# Mutating an antibody Fv against LYR motif-containing protein 2

The target is LYR motif-containing protein 2 from Petrosaviidae, possibly one domain of it: MVRYLDLQGFIVRARVLKLYRQALRTARRAPTHARDELRQTMRQEIEKNRYCDDKQKIRFLISEGLQRLKGLDEMLDMTGHS

The starting Fv is: VH: QVQLVQSGAEVKKPGSSVKVSCKASGGSISSSAISWVRQAPGQGLEWMGWINPKRGKLNYAQKFQGRVIITADESSNTAYMELNSLKSEDTAVYYCAKMLLKDAKDGGKRRSEITTIWGQGTMVTVSS VL: DIVLTQTPLSLPVSLGDQASISCRSSQSVQSLFGITLFHWYLQKPGQSPKLLIYKVSNRASGVPDRFSGSGSGTDFTLKISRVEAEDLGVYFCSQFPGGSPWTFGAGTKLELK

This is the structural model for those sequences.
Amino acid sequence: MVRYLDLQGFIVRARVLKLYRQALRTARRAPTHARDELRQTMRQEIEKNRYCDDKQKIRFLISEGLQRLKGLDEMLDMTGHS
Amino acid sequence: QVQLVQSGAEVKKPGSSVKVSCKASGGSISSSAISWVRQAPGQGLEWMGWINPKRGKLNYAQKFQGRVIITADESSNTAYMELNSLKSEDTAVYYCAKMLLKDAKDGGKRRSEITTIWGQGTMVTVSS
Amino acid sequence: DIVLTQTPLSLPVSLGDQASISCRSSQSVQSLFGITLFHWYLQKPGQSPKLLIYKVSNRASGVPDRFSGSGSGTDFTLKISRVEAEDLGVYFCSQFPGGSPWTFGAGTKLELK
Repeated sequence: MVRYLDLQGFIVRARVLKLYRQALRTARRAPTHARDELRQTMRQEIEKNRYCDDKQKIRFLISEGLQRLKGLDEMLDMTGHS
Repeated sequence: QVQLVQSGAEVKKPGSSVKVSCKASGGSISSSAISWVRQAPGQGLEWMGWINPKRGKLNYAQKFQGRVIITADESSNTAYMELNSLKSEDTAVYYCAKMLLKDAKDGGKRRSEITTIWGQGTMVTVSS
Repeated sequence: DIVLTQTPLSLPVSLGDQASISCRSSQSVQSLFGITLFHWYLQKPGQSPKLLIYKVSNRASGVPDRFSGSGSGTDFTLKISRVEAEDLGVYFCSQFPGGSPWTFGAGTKLELK
């Protein structure tokens, strides 16, 4: 039986992928050890929530991730990593 | 290693302005953001704002918005903090500071290290 | 803004005592993908603050191993296993901007009885 395509589920997953790509891009600005540490943590967060299908929880995690990313961007700016 | 040397002590009257300088040596003033932090006598530390000259970014603490002007001159390797409309409550030591993130080695493990470099401080006294 | 509340504000000790300083934040100090931007500074009389502990528990260069930091979320602690005369001064907790202003605790004065 073909499952109905859930537009909201598709949109949420696209936002997760976009956030992850942004986070990896930001981590490149960091020195080598900090960059590796950040990438490892980012990968662990994605894997920890890989099978989550609760759209409300995923939206919360995206919102939290955007706040963390904004904070990371500011920390890198302040410490001289453009 | 970067060192930060600030201008000398100042005595000011209420309603006037003060401009404190912070000159970097052993490195560039623009290597990271420059923050300004003050400390009233016998009290704690209060962040005023920062400038990142390379990113063209500026951030003022809400308390000082409208009274503080933070600038940097890369050609003289010097940052400045100007505080206007001085009050007796502005009597404090004013510090410039830089934060750095770099790789560190700790017992054979690699990790990131955060360091902070402080200027020697500039006493500003506001009295009638 | 994240408000940091230190206790105690004054900590009288004898040399060789164990000392413990607490810092509580008004909201969780954000972990930036495994980096918690929480630090401790020591300021001796007539000197600028000096970084003591960075990222909760890492000793800055030249800091003796009698200093340790711990904590997470809203509760952070600095411990000195055996106080020496060079440890006297004012200790500040601090959180680094991660979407909020750089803020400091009010300070804890470590002083001889």

The site is mostly helical, with one target stretch around P31 to M42 and another from about E64 to the C-terminus. Binder residues carry a VH or VL prefix, and all others belong to the target. Numbering is sequential along each chain and follows no antibody scheme.

Every structure and binding effect here is a model's prediction, untested at the bench. Each step mutates the parent, meaning the best design so far, and is compared with it.

## Step 1: VH S31A and S112D

VH S31A with S112D leaves the score about level, so the parent stays. VH 31 only grazes the target either way. In CDR-H3, the aspartate at VH 112 keeps the serine's packing on A34 and adds H33, while VH A33 loses its backbone hydrogen bond to M78. The gains and losses may cancel.

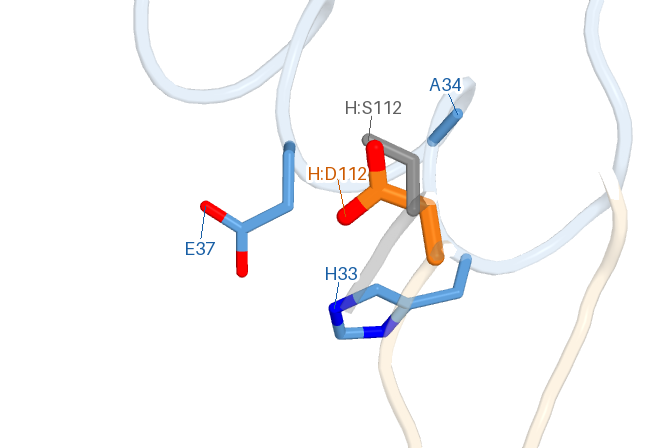
VH S112D near target H33, A34 and E37, with the old side chain gray, the new one orange and the target blue. The close-ups each come from a single predicted structure, whose polar contacts are dashed; the description keeps to bonds found in a majority of the models.

## Step 2: VH S35L and VL F33I

VH S35L with VL F33I is inferior by the score and is dropped. In CDR-L1, the ring of VL F33 packs against L38, T41, M42, R68, L69 and L72. Isoleucine keeps the backbone bond to T41 but packs only on L38 and L72, probably underfilling this largely hydrophobic patch. VH 35 also loses its faint contact with M78.

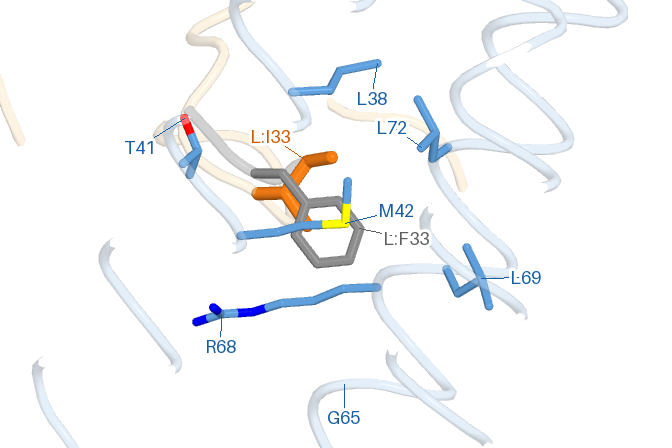
VL F33I among target L38, T41, M42, R68, L69 and L72.

## Step 3: VH S32Y, N52K and R110Y

Combining VH S32Y, N52K and R110Y gives what is expected to be a weaker binder, so the parent stays. VH 32 stops packing on T79. VH 52 gives up its hydrogen bond to the D77 backbone, and VH 110 its bond to H33. Both still touch their partners, which suggests that packing alone replaces these bonds poorly.

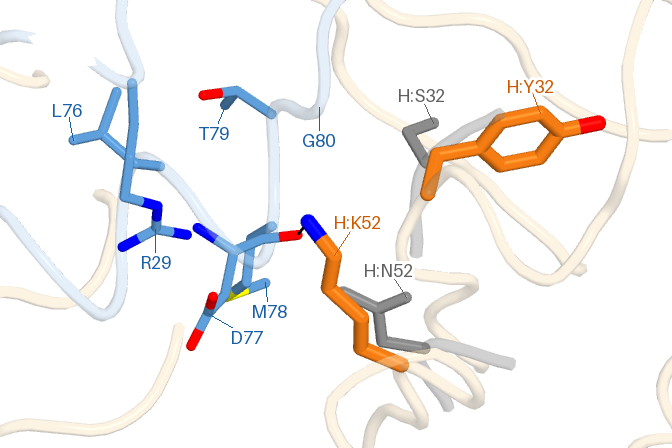
VH N52K and S32Y near target D77, M78, T79 and G80.

## Step 4: VH D106E, VH R111Y and VL G98P

With VH D106E, VH R111Y and VL G98P, the score is essentially unchanged and nothing is carried forward. VH 106 has no stable target contact, and VH 111 only skims the surface, before and after. Proline at VL 98 now packs on G71, without evident benefit in this combination.

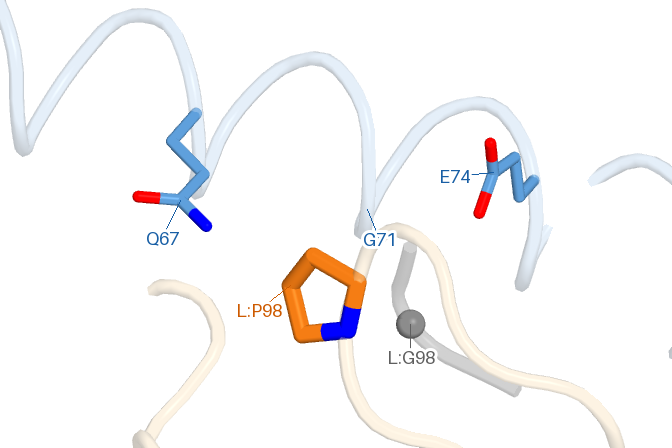
VL G98P beside target Q67, G71 and E74.

## Step 5: VL L37M

VL L37M is superior by the score and becomes the parent. Both side chains pack on M75, but unbranched, flexible methionine may fit it more closely. Nearby, VL I35 gains M75 and VH M99 gains T79. Those contacts also appear in step 4, so they do not fully explain the improvement.

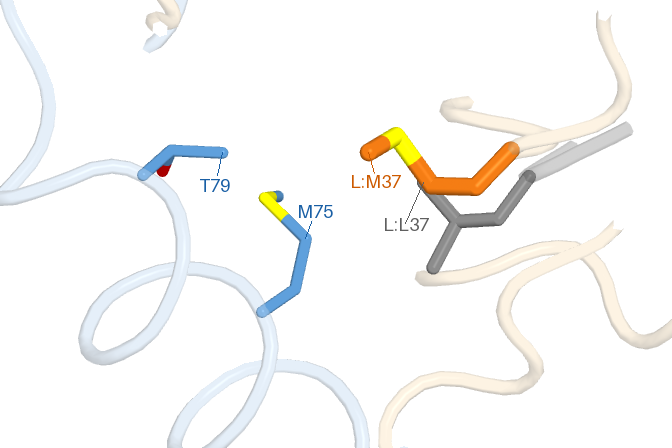
VL L37M with target M75 and T79.

## Step 6: VH L101A, VL F33G and VL G99K

VH L101A, VL F33G and VL G99K together are expected to make a far weaker binder and are discarded. VH L101 packs on P31, A34, M75, T79 and H81, whereas alanine holds only T79. Glycine at VL 33 loses all stable contact, and VL 99 merely brushes E74 either way. Removing two large hydrophobic side chains is the likely cost.

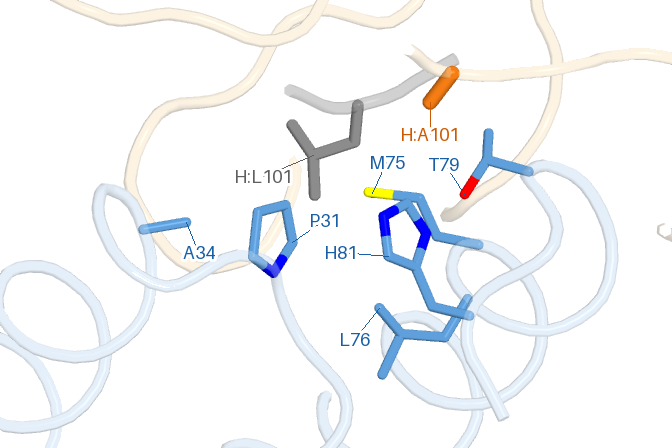
VH L101A near target P31, A34, M75, T79 and H81.

## Step 7: VH L100S, D103N and R111Y

The variant with VH L100S, D103N and R111Y is expected to be a stronger binder and takes over as parent. Asparagine at VH 103 keeps the aspartate's bonds to the T32 and H33 backbone and adds another to T32, plausibly because its amide can donate as well as accept. VH Y111 now bonds to H33 through its backbone, while VH 100 stays marginal beside T79. This step cannot apportion the credit.

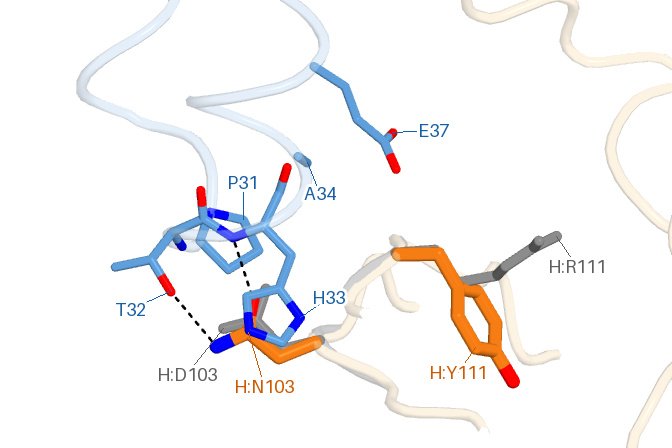
VH D103N and R111Y near target P31, T32, H33, A34 and E37.

## Step 8: VH L101M, VL L32Y and VL I35M

VH L101M with VL L32Y and I35M is far inferior by the score and is set aside. Both methionines keep their predecessors' packing partners. Tyrosine at VL 32 stays on G71 but trades M75 for L72, and VL W102 loses M78. These modest shifts do not account for so large a drop.

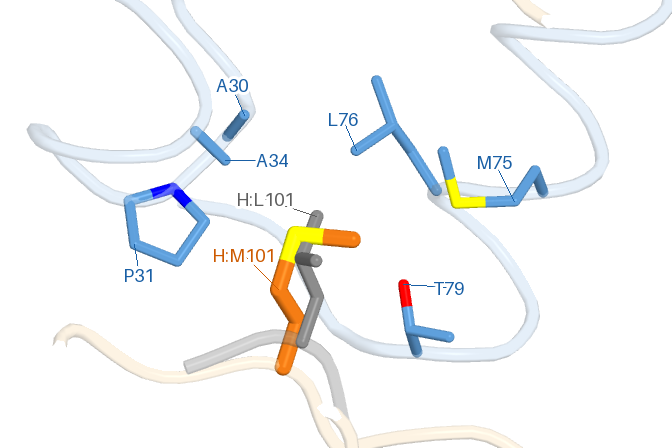
VH L101M among target P31, A34, M75 and T79.

## Step 9: VH S100L

The reversion VH S100L scores about the same, and the parent keeps its serine. Either residue only grazes T79. The gain in step 7 therefore probably comes from VH D103N, VH R111Y or both.

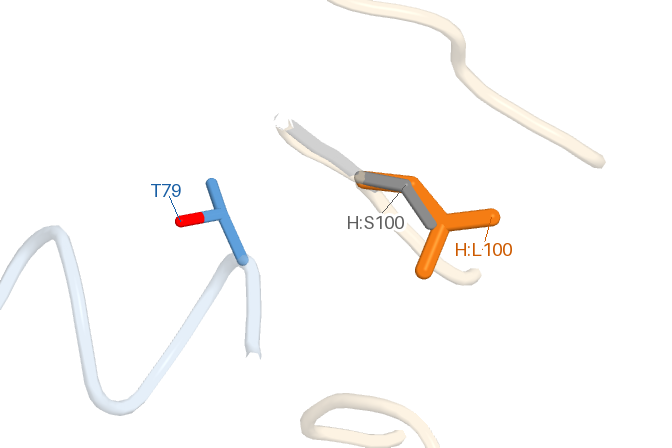
VH S100L beside target T79.

## Step 10: VH M99G, VH N103D and VL G98P

A weaker binder is expected from VH M99G, VH N103D and VL G98P, so the parent stands. Glycine gives up the packing of VH M99 on M78 and T79. Aspartate at VH 103 loses the extra bond to T32, and VH A104 and Y111 lose their backbone bonds to H33. VL P98 again packs on G71, apparently too little to compensate.

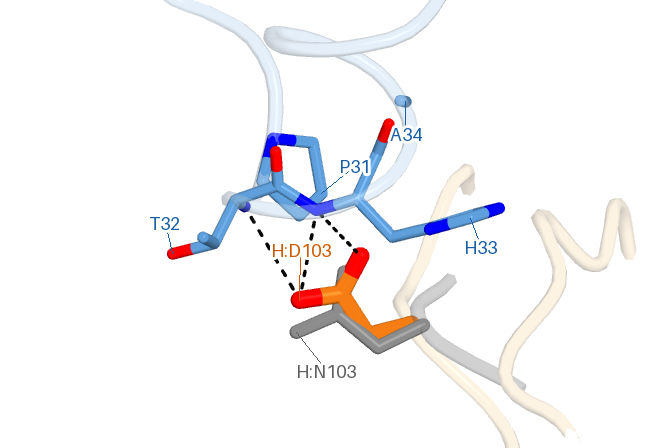
VH N103D against target P31, T32, H33 and A34.

## Step 11: VL Q30K and P101A

VL Q30K with P101A is superior by the score, and both pass into the new parent. The glutamine only skims Q67 and R68, whereas the positively charged lysine forms a salt bridge with E64. VL 101 has no stable target contact, but removing proline may let CDR-L3 resettle: VL F96 gains E74 and M75, and VL S100 bonds to E74. Either mutation could be responsible.

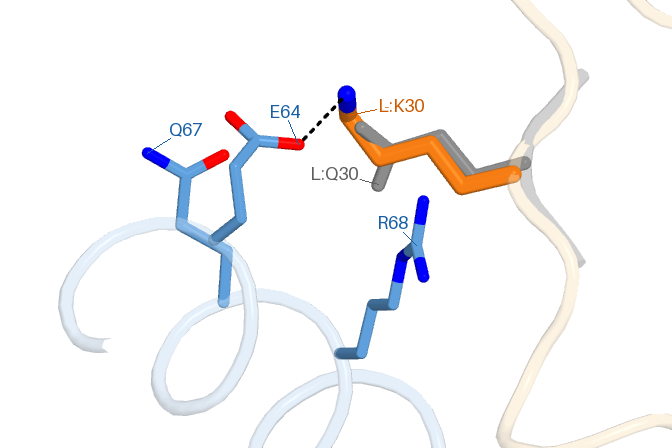
VL Q30K near target E64, Q67 and R68.

## Step 12: VH N103D, VL F96Y and VL P97F

By the score, VH N103D with VL F96Y and P97F is inferior, and it is not kept. VL 96 stops packing on E74, and the bulkier VL 97 moves from G71 and E74 to Q67 and R68. VH D103 gains a bond to the A34 backbone but lacks the extra one to T32. VH R110 also loses its salt bridge with D36, so several changes may share the cost.

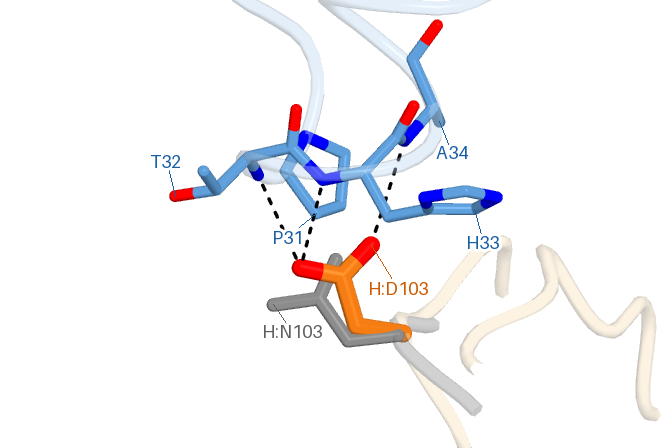
VH N103D beside target P31, T32, H33 and A34.

## Step 13: VH R55Y, VH S112R and VL S100N

VH R55Y, VH S112R and VL S100N are expected to give a much weaker binder, and the parent remains. The variant cannot be placed reliably on the target, so its contacts are unknown. In the parent, VH R55 pairs with D77 despite the like charge of nearby R29. VH S112 bonds to E37, and VL S100 to K70 and E74. Any of these may be disrupted.

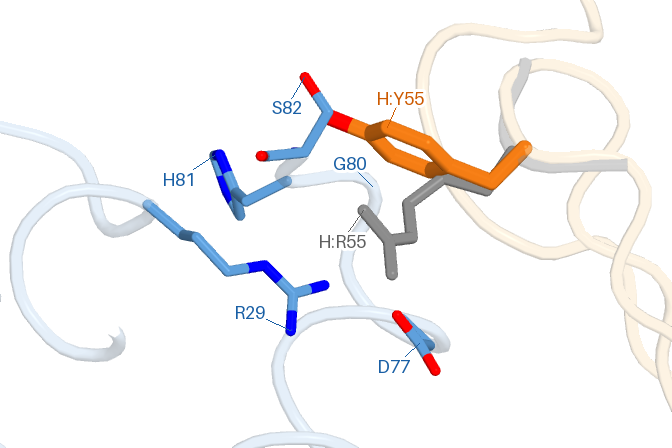
VH R55Y overlaid on the parent's pose, near target R29, D77 and S82.

## Step 14: VH N103Y and VL F96Y

The pair VH N103Y and VL F96Y proves far inferior by the score and is dropped. Tyrosine at VH 103 still packs on H33 but makes none of the asparagine's hydrogen bonds, probably being too bulky for that arrangement. VL Y96 keeps M78 but loses E74 and M75, so its added hydroxyl may also fit poorly.

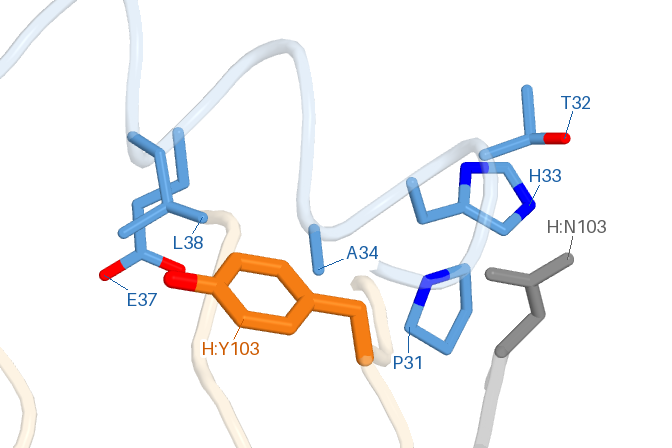
VH N103Y near target P31, T32, H33 and A34.

## Step 15: VH S32G, VH S35N and VL S100G

VH S32G, VH S35N and VL S100G make little difference to the score, leaving the parent in place. VH 32 loosens from T79 and VL 100 loses its bonds to K70 and E74, while VH N35 now packs on M78. Either the serine contacts matter little or the new packing offsets them.

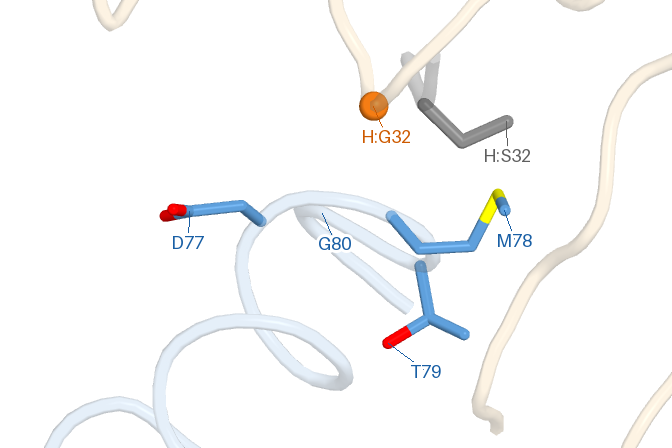
VH S32G beside target D77, M78, T79 and G80.

## Step 16: VH M99G, N103D and Y111K

With VH M99G, N103D and Y111K, a far weaker binder is expected, and the mutations are discarded. As in step 10, packing on M78 and T79 fades and the extra T32 bond goes. Lysine at VH 111 only brushes H33, and VH S112 loses its backbone bond to E37. The steeper drop hints that tyrosine helps support CDR-H3, though step 10 also differs at VL 98.

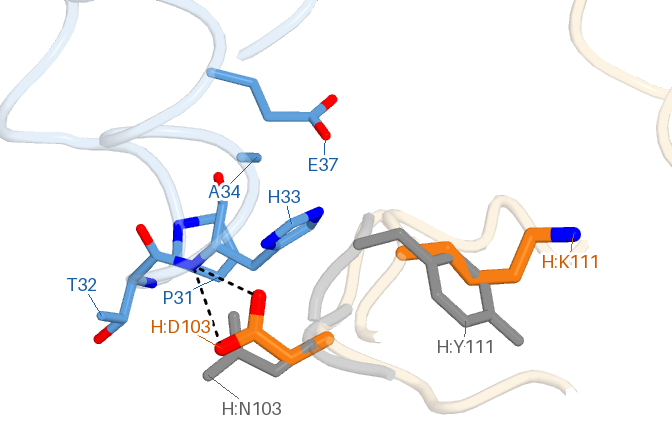
VH N103D and Y111K near target T32, H33, A34 and E37.

## Step 17: VH R55Y, VH S112T and VL F33L

VH R55Y, VH S112T and VL F33L come out far inferior by the score and are not kept. Again, no reliable placement emerges. Tyrosine cannot form the D77 salt bridge, threonine may disturb the bonds to E37, and leucine is smaller than the ring it replaces. VH R55Y is shared with step 13 and is a suspect, but both steps also mutate VH 112.

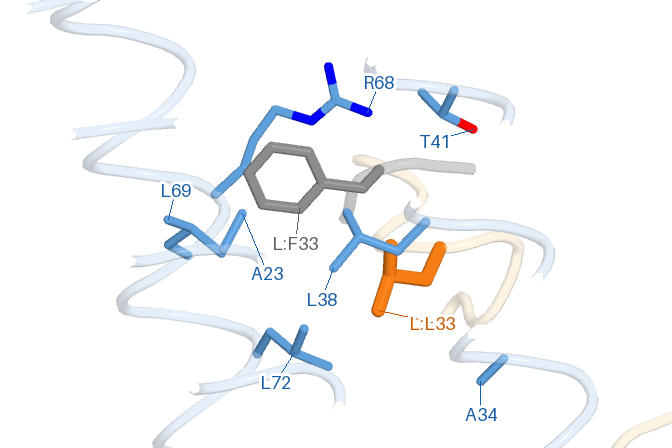
VL F33L among target L38, T41, R68, L69 and L72.

## What the target wants

The best design is the parent from step 11: VH: QVQLVQSGAEVKKPGSSVKVSCKASGGSISSSAISWVRQAPGQGLEWMGWINPKRGKLNYAQKFQGRVIITADESSNTAYMELNSLKSEDTAVYYCAKMSLKNAKDGGKRYSEITTIWGQGTMVTVSS VL: DIVLTQTPLSLPVSLGDQASISCRSSQSVKSLFGITMFHWYLQKPGQSPKLLIYKVSNRASGVPDRFSGSGSGTDFTLKISRVEAEDLGVYFCSQFPGGSAWTFGAGTKLELK

It carries VH L100S, D103N and R111Y with VL Q30K, L37M and P101A. It is far superior to the start by the score, and its interface is predicted with confidence.

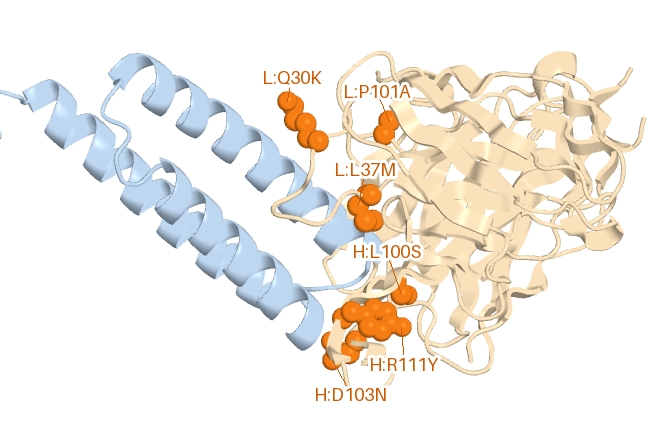
The final complex, with the target pale blue, the binder pale orange and side chains that differ from the start as orange spheres.

The predictions favor large hydrophobic side chains at the core. VL F33 covers the patch around L38, M42, L69 and L72, while VH L101 spans P31, A34, M75 and T79. VH M99 and VL F96 meet M78, and VL M37 meets M75. That last methionine is the only improvement shown in isolation.

Around this core, they favor matched polar partners: asparagine at VH 103 for T32 and H33, alongside VH Y111, and a small hydrogen-bonding residue at VH 112 near E37. Positive charges face the acidic residues, with VL K30 at E64, VH R55 at D77 and VH R110 at D36. VH 100 accepts serine or leucine.

They disfavor shrinking VL F33, VH L101 or VH M99, putting aspartate or tyrosine at VH 103, and putting tyrosine at VH 55 or VL 96. Each of these warnings is an inference from mutations made in combination.